User: The target is a DNA alkylation repair protein from the Terrabacteria group.

Target sequence: MQDESLYVRKSVANNLNDISKTHPHLLSKVADQWYGTHPHTDWIIKHAYRTLLKKGDKQALALFGYENADSIQLHDLTCQPKRIVIGESLEFSFYIHSDRDQKIRIEYAIDFVKARGQRHQKVFKITETTIRKNETKSYTRIQSCKDLTTRKHYKGIHTLSVIINGEVKDSLDFQVC

Starting binder: SLVIRRVKRYNKLIKEAKKAGVSEENLKALLQLMKLFAREAGSKELLASVKKMEKEEVEKLKKQ

Folding the sequences together gives this model.
Amino acid sequence: MQDESLYVRKSVANNLNDISKTHPHLLSKVADQWYGTHPHTDWIIKHAYRTLLKKGDKQALALFGYENADSIQLHDLTCQPKRIVIGESLEFSFYIHSDRDQKIRIEYAIDFVKARGQRHQKVFKITETTIRKNETKSYTRIQSCKDLTTRKHYKGIHTLSVIINGEVKDSLDFQVC
Amino acid sequence: SLVIRRVKRYNKLIKEAKKAGVSEENLKALLQLMKLFAREAGSKELLASVKKMEKEEVEKLKKQ
Repeated sequence: MQDESLYVRKSVANNLNDISKTHPHLLSKVADQWYGTHPHTDWIIKHAYRTLLKKGDKQALALFGYENADSIQLHDLTCQPKRIVIGESLEFSFYIHSDRDQKIRIEYAIDFVKARGQRHQKVFKITETTIRKNETKSYTRIQSCKDLTTRKHYKGIHTLSVIINGEVKDSLDFQVC
Repeated sequence: SLVIRRVKRYNKLIKEAKKAGVSEENLKALLQLMKLFAREAGSKELLASVKKMEKEEVEKLKKQ
């Protein structure tokens, strides 16, 4: 039952995610009625919202307790190395400081160069956590530029952006060679 | 009663989803969510009502 129950919850969440792409107001009514009532249905609803959250939809963020990021300062966004070869990785790091207690969702985005020189952004979640007034947190992540069947890398200037509660706080460029 | 009010809200949501034109698969998923919630609430009467509602909606889809 527990394994089958997980399978059912994932299936329901994926179908609700489809609804969120075409009928987001309907999903918001589902959330208004059922979010906050039980951990399993809360998980289903949160997972259904994943596309809207990655797009920085403010109503979706607010539903899960993510307020604006005006009280959050991001410092010392750096990456090493700034020039990489396809197949290599870069390490980036940053610090955040908050003027108040709040719930935070930290993401980063990379504008990937594509075959024709156009760029396509992909968003990655770092964490969801809380930050206290006057607290400083540091983060370090490794981004691989290894070619995958579903994602090939191309030479050019890529942009890495750090996103907090749907708001871009800082960006840097790196070169893939 | 609480069960009657919940069933009314569930029916209203199903009618709204159908009016919005959600797919059959997505409609069935919404009914599954309602069943999961009814089970977690621990109400045999609510779960029975939601199962009846699901059966009726699935039958309507087969006849369309």

Expert: All structures and binding changes discussed here are computed predictions, not experimental observations.

User: Does E25A reduce binding to the target?

Expert: No, it is predicted to increase it. Position 25, on the binder's second helix, only grazes target Asn15 as either glutamate or alanine. Elsewhere, binder Leu33 gains contact with target Trp34, while binder Val22 leaves target His23. Alanine may help by stabilizing the helix, though the contacts give no clear cause. E25A enters the running best.

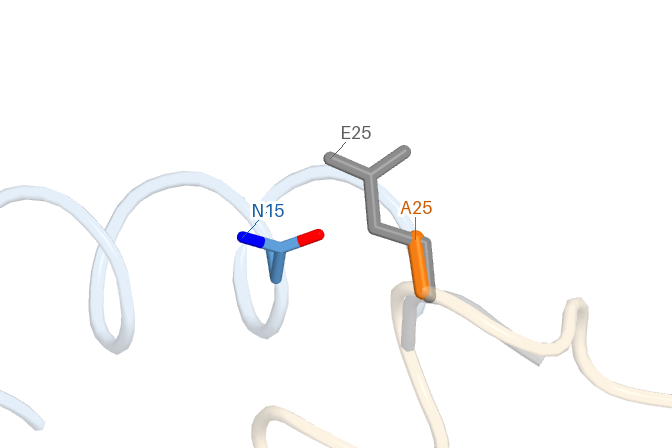
E25A beside target Asn15, with the old side chain gray, the new one orange and target residues blue. Only one of the repeated predictions is pictured each time, with dashes for its possible hydrogen bonds; the text goes by what most predictions agree on, which may be fewer bonds.

User: Is the Y10F/E16I/N26Y variant worse at binding than the running best?

Expert: Yes, it is predicted to be far worse, with no reliable bound arrangement. On the binder's first helix, phenylalanine lacks the hydroxyl of Tyr10, which hydrogen-bonds to target Trp34, and isoleucine lacks the charge of Glu16, which lies against target Lys29. Tyrosine adds bulk where binder Asn26 meets target Asn15 and Ile19. Any of these could be responsible.

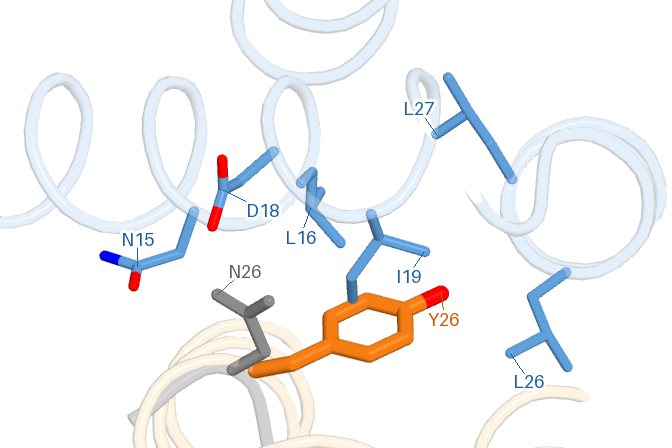
N26Y with target Asn15, Asp18 and Ile19.

User: Evaluate the effect of A25L on affinity for the target.

Expert: Predicted affinity falls sharply, and the model cannot place the binder with confidence. Binder Ala25 hardly reaches target Asn15, so lost contacts do not explain this. The site may simply favor a small side chain.

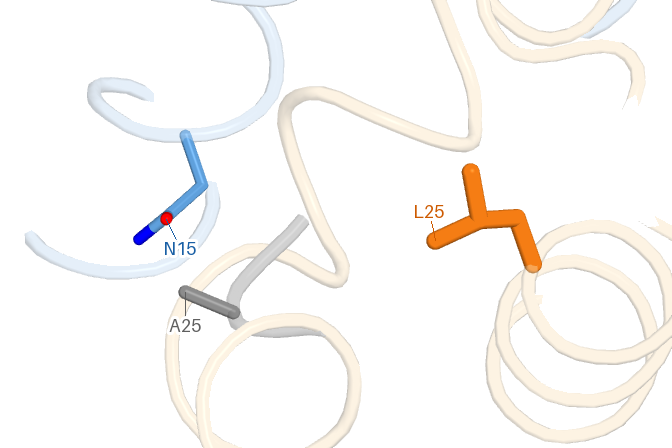
A25L near target Asn15.

User: Does binding get worse or better with A29N?

Expert: Much worse, by prediction, and no dependable complex emerges. Ala29, on the binder's second helix, rests against target Asn15. That close approach may leave too little room for asparagine, which is also a poorer helix former.

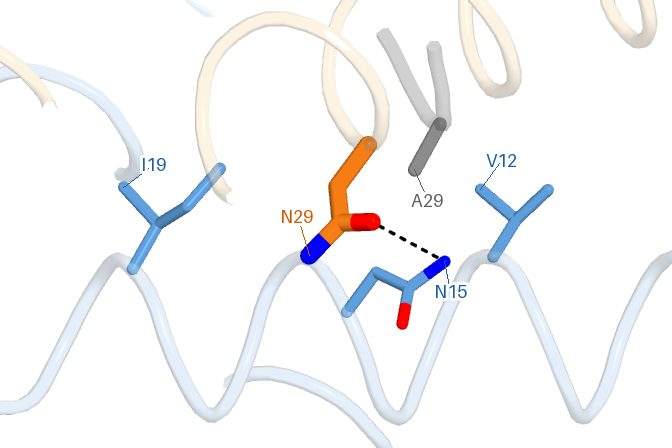
A29N with target Val12, Asn15 and Ile19.

User: Does L33W give better affinity than the running best has?

Expert: No, the computed affinity is far poorer, and the binding mode becomes uncertain. Binder Leu33, also on the second helix, nestles among target Val12, Trp34 and Ile44. Tryptophan is hydrophobic too, but its rigid double ring is probably too large here.

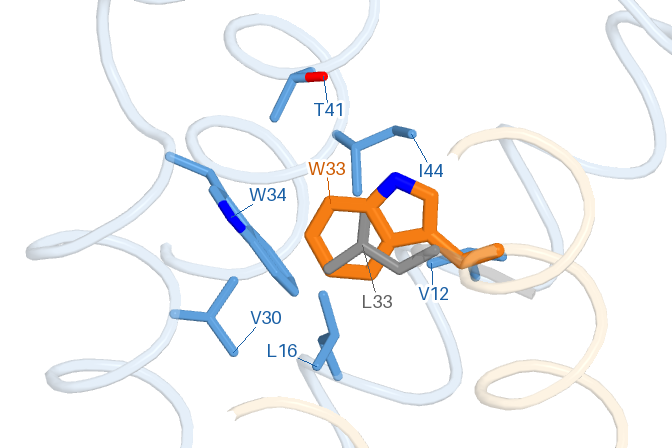
L33W among target Val12, Trp34 and Ile44.

User: Is the Y10A variant worth synthesizing if my goal is tighter binding?

Expert: No, it is expected to bind worse. Binder Tyr10 lies against target Trp34 and hydrogen-bonds to it, whereas alanine merely brushes target Gln33 and Trp34. Binder Asn26 also loses target Asn15. New contacts, from binder Val22 to target His23 and binder Leu33 to target Thr41, apparently do not compensate.

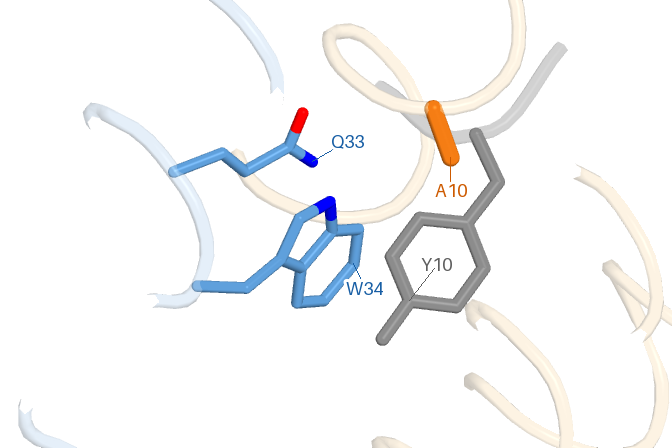
Y10A beside target Gln33 and Trp34.

User: Does A20L/L33M/M34L reduce binding?

Expert: Yes, predicted binding drops steeply, leaving no trustworthy placement. Binder Ala20 sits against target His23 and forms a backbone hydrogen bond with it, which a larger residue might disturb. Binder Leu33 and Met34 both touch target Trp34, and exchanging them changes the shape of that hydrophobic surface. The individual effects cannot be separated here.

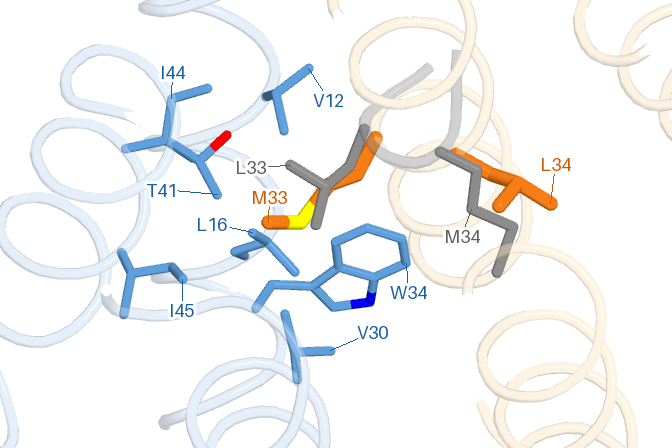
L33M and M34L with target Val12, Trp34 and Ile44.

User: Is the N26L variant worse at binding than the running best?

Expert: Yes, far worse in the model, which finds no convincing fit. Asn26, on the binder's second helix, contacts target Asn15 and Ile19. Leucine might seem a good partner for isoleucine, but this partly polar site may need an amide or a less bulky tip.

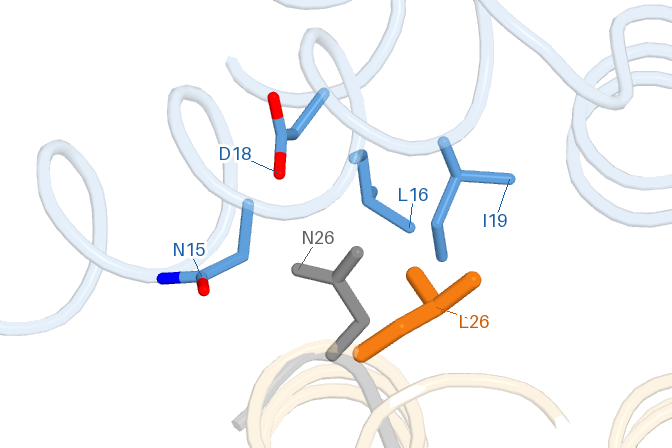
N26L with target Asn15, Asp18 and Ile19.

User: Evaluate the effect of A17P/A29K/L36F on affinity.

Expert: Modelled affinity decreases greatly, and the binder's position is unresolved. Binder Ala17 only skims target Leu26, but proline can break the first helix. Lysine is much longer than binder Ala29, which faces target Asn15. Phenylalanine enlarges binder Leu36, loosely adjacent to target Val8, Arg9, Val12 and Ile44. No single substitution can be blamed.

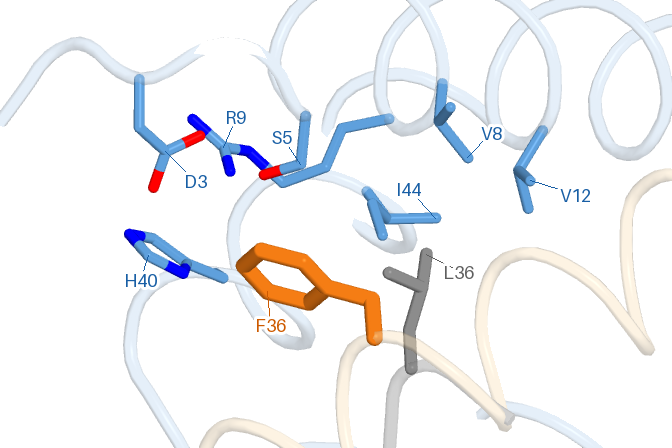
L36F near target Val8, Arg9, Val12 and Ile44.

User: Does binding get worse or better with E16Y/L30W/L36W?

Expert: Far worse, the prediction says, with no credible docking. Tyrosine removes the negative charge that binder Glu16 holds near target Lys29. Tryptophans replace binder Leu30, which fits against target Leu16 and Ile19, and the lightly engaged binder Leu36. Together, these large rings may crowd the interface.

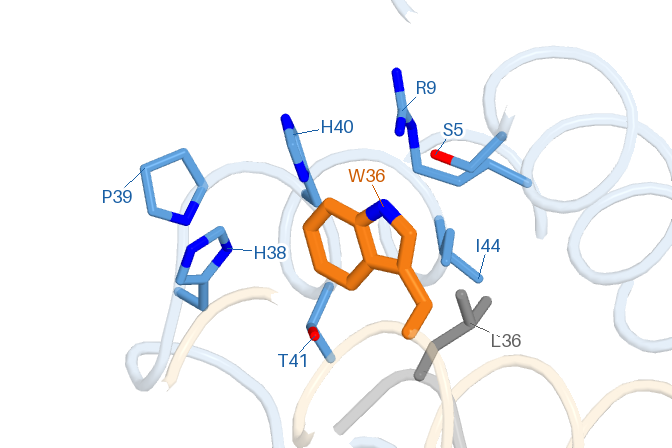
L36W near target Arg9, His40 and Ile44.

User: Does L33Q give better affinity than the running best has?

Expert: No, predicted affinity is much poorer, without a well-defined complex. Glutamine brings a polar amide to where binder Leu33 meets target Val12, Trp34 and Ile44. Taken with L33W, this suggests that both greasiness and moderate size matter.

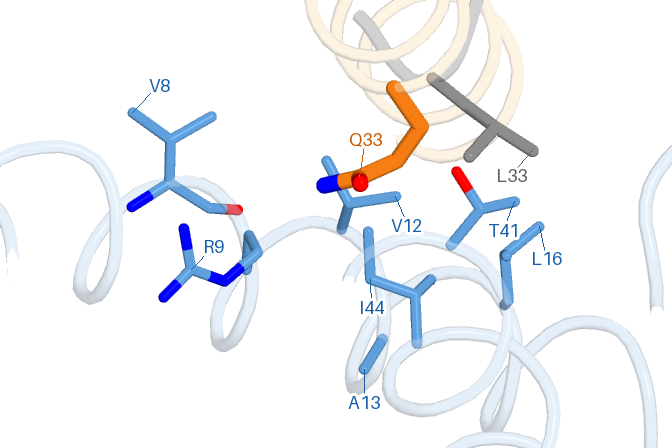
L33Q with target Val12, Leu16 and Ile44.

User: Is M34L worth synthesizing for tighter binding?

Expert: No, it is predicted to bind far worse. Met34, on the binder's second helix, leans on target Trp34, which leucine scarcely reaches. Binder Tyr10 loses its hydrogen bond to that ring, binder Leu13 loses contact with it, and binder Leu30 leaves target Leu16. Gains such as binder Arg6 meeting target Trp34 seem insufficient. Methionine's length and flexibility probably help the surrounding residues settle.

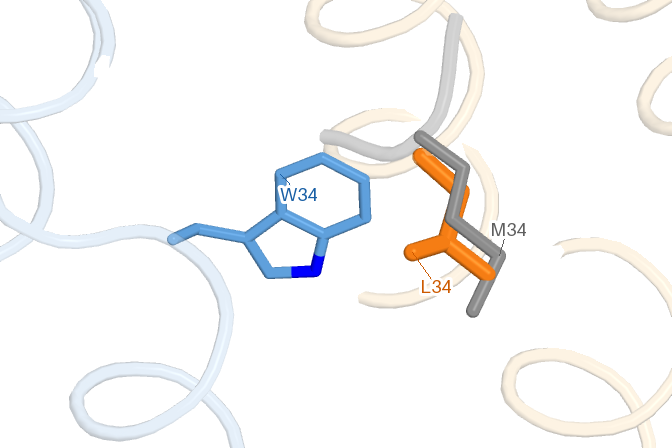
M34L beside target Trp34.

User: Does L13N reduce binding?

Expert: Yes, drastically in the prediction, and the bound geometry is left in doubt. Leu13, on the binder's first helix, helps cover target Trp34. Shorter, polar asparagine is probably a poor match for that aromatic surface.

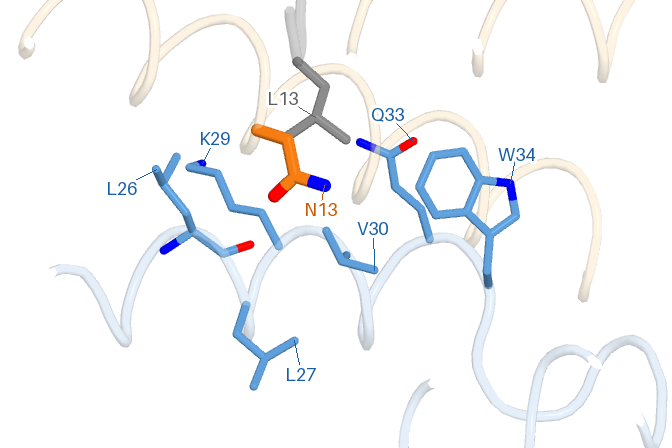
L13N with target Val30, Gln33 and Trp34.

User: Is A25E/N26L/E40N worse at binding than the running best?

Expert: Yes, it is computed to be far worse, with no reliable orientation. It reverses the helpful E25A and repeats N26L, already damaging alone. Binder Glu40 hydrogen-bonds to target His38 and touches target His40, and asparagine is shorter and uncharged, but its own effect stays unknown.

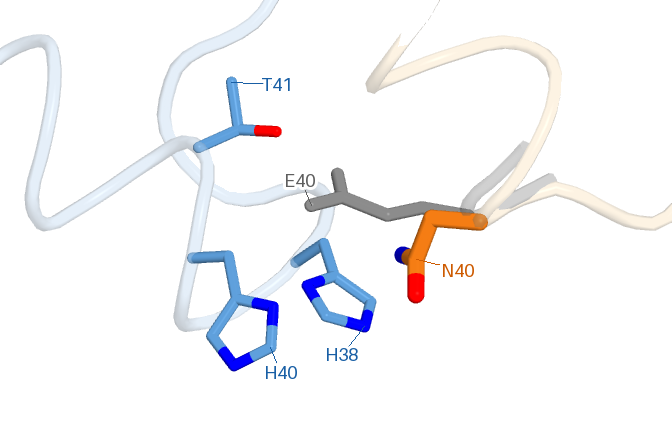
E40N with target His38, His40 and Thr41.

User: Evaluate the effect of N26Q on affinity.

Expert: Predicted affinity increases greatly. Binder Gln26 keeps the contact with target Ile19 but gives up target Asn15, and binder Leu33 loses target Val12, so the contacts do not explain the gain. Glutamine retains the amide that leucine lacks and favors helices more than asparagine does, which may be its advantage. N26Q joins E25A in the running best.

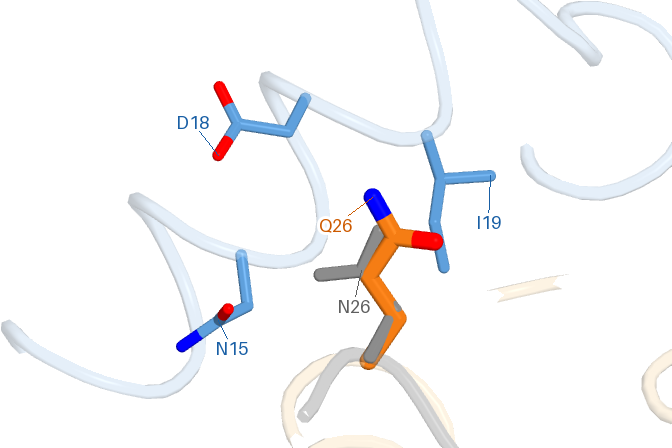
N26Q with target Asn15, Asp18 and Ile19.

User: Does binding get worse or better with Y10A/L36T/L61F?

Expert: Better, according to the prediction. Where binder Leu36 made only glancing contacts, threonine hydrogen-bonds to target Glu4 and fits against it and target His40 and Ile44. Binder Ala10 gives up tyrosine's hydrogen bond and packing with target Trp34, and position 61, on the third helix, has no lasting target contact before or after.

Elsewhere, binder Leu13, Ala29 and Leu33 gain target Val30, Val12 and Ile45, respectively, while binder Leu33 leaves target Trp34 and binder Glu40 loses its hydrogen bond to target His38. Since Y10A alone hurt an earlier design, L36T is a plausible source of the gain, but it is not isolated. All three are carried forward.

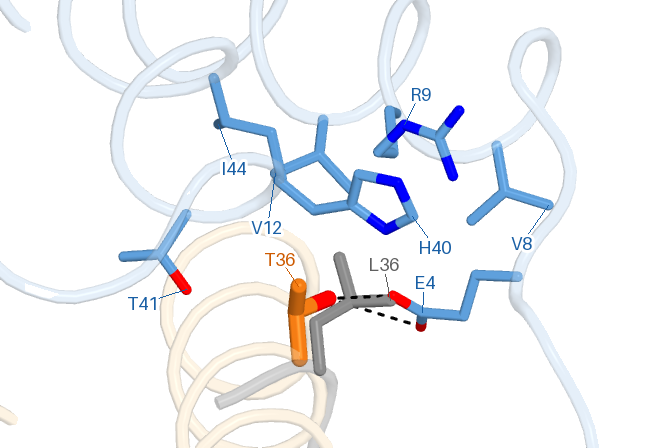
L36T with target Glu4, His40 and Ile44.

User: Which candidate is best overall?

Expert: The one combining Y10A/E25A/N26Q/L36T/L61F, which has a confidently modelled interface and is predicted to bind far better than the starting binder.

Final binder: SLVIRRVKRANKLIKEAKKAGVSEAQLKALLQLMKTFAREAGSKELLASVKKMEKEEVEKFKKQ

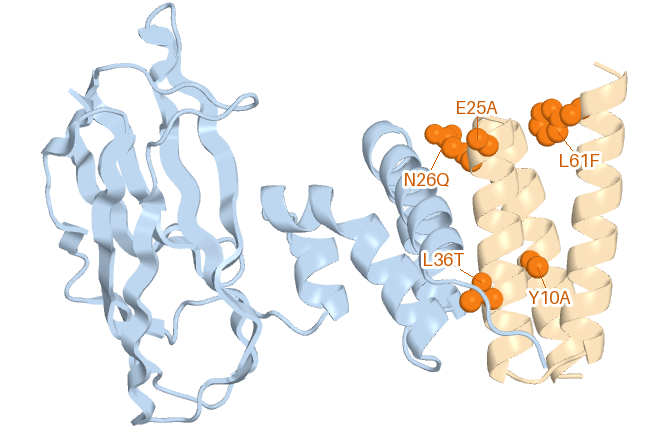
The final complex, with the target pale blue, the binder pale orange and side chains that differ from the start as orange spheres.

User: What does this target want from a binder?

Expert: The predictions favor a closely fitted hydrophobic center. Binder Leu13, Met34 and Phe37 cover target Trp34, binder Leu30 meets target Leu16 and Ile19, and binder Leu33 reaches target Leu16, Thr41, Ile44 and Ile45. Binder Tyr10 helps in an earlier design but proves dispensable in the final combination.

Around that center, they favor alanine at binder positions 25 and 29 and glutamine at 26, beside target Ile19. The final model also has binder Glu16 in a salt bridge with target Lys29, binder Ala20 against target His23, binder Gln32 and Thr36 hydrogen-bonded to target Glu4, and binder Glu40 hydrogen-bonded to target His40 and Thr41, though none of these is tested alone.

On the binder, the predictions argue against polar residues at 13 or 33, tryptophan at 33, leucine at 25, 26 or 34, and asparagine at 29. Large rings at 30 or 36 and proline at 17 are also suspect, but appear only in combinations.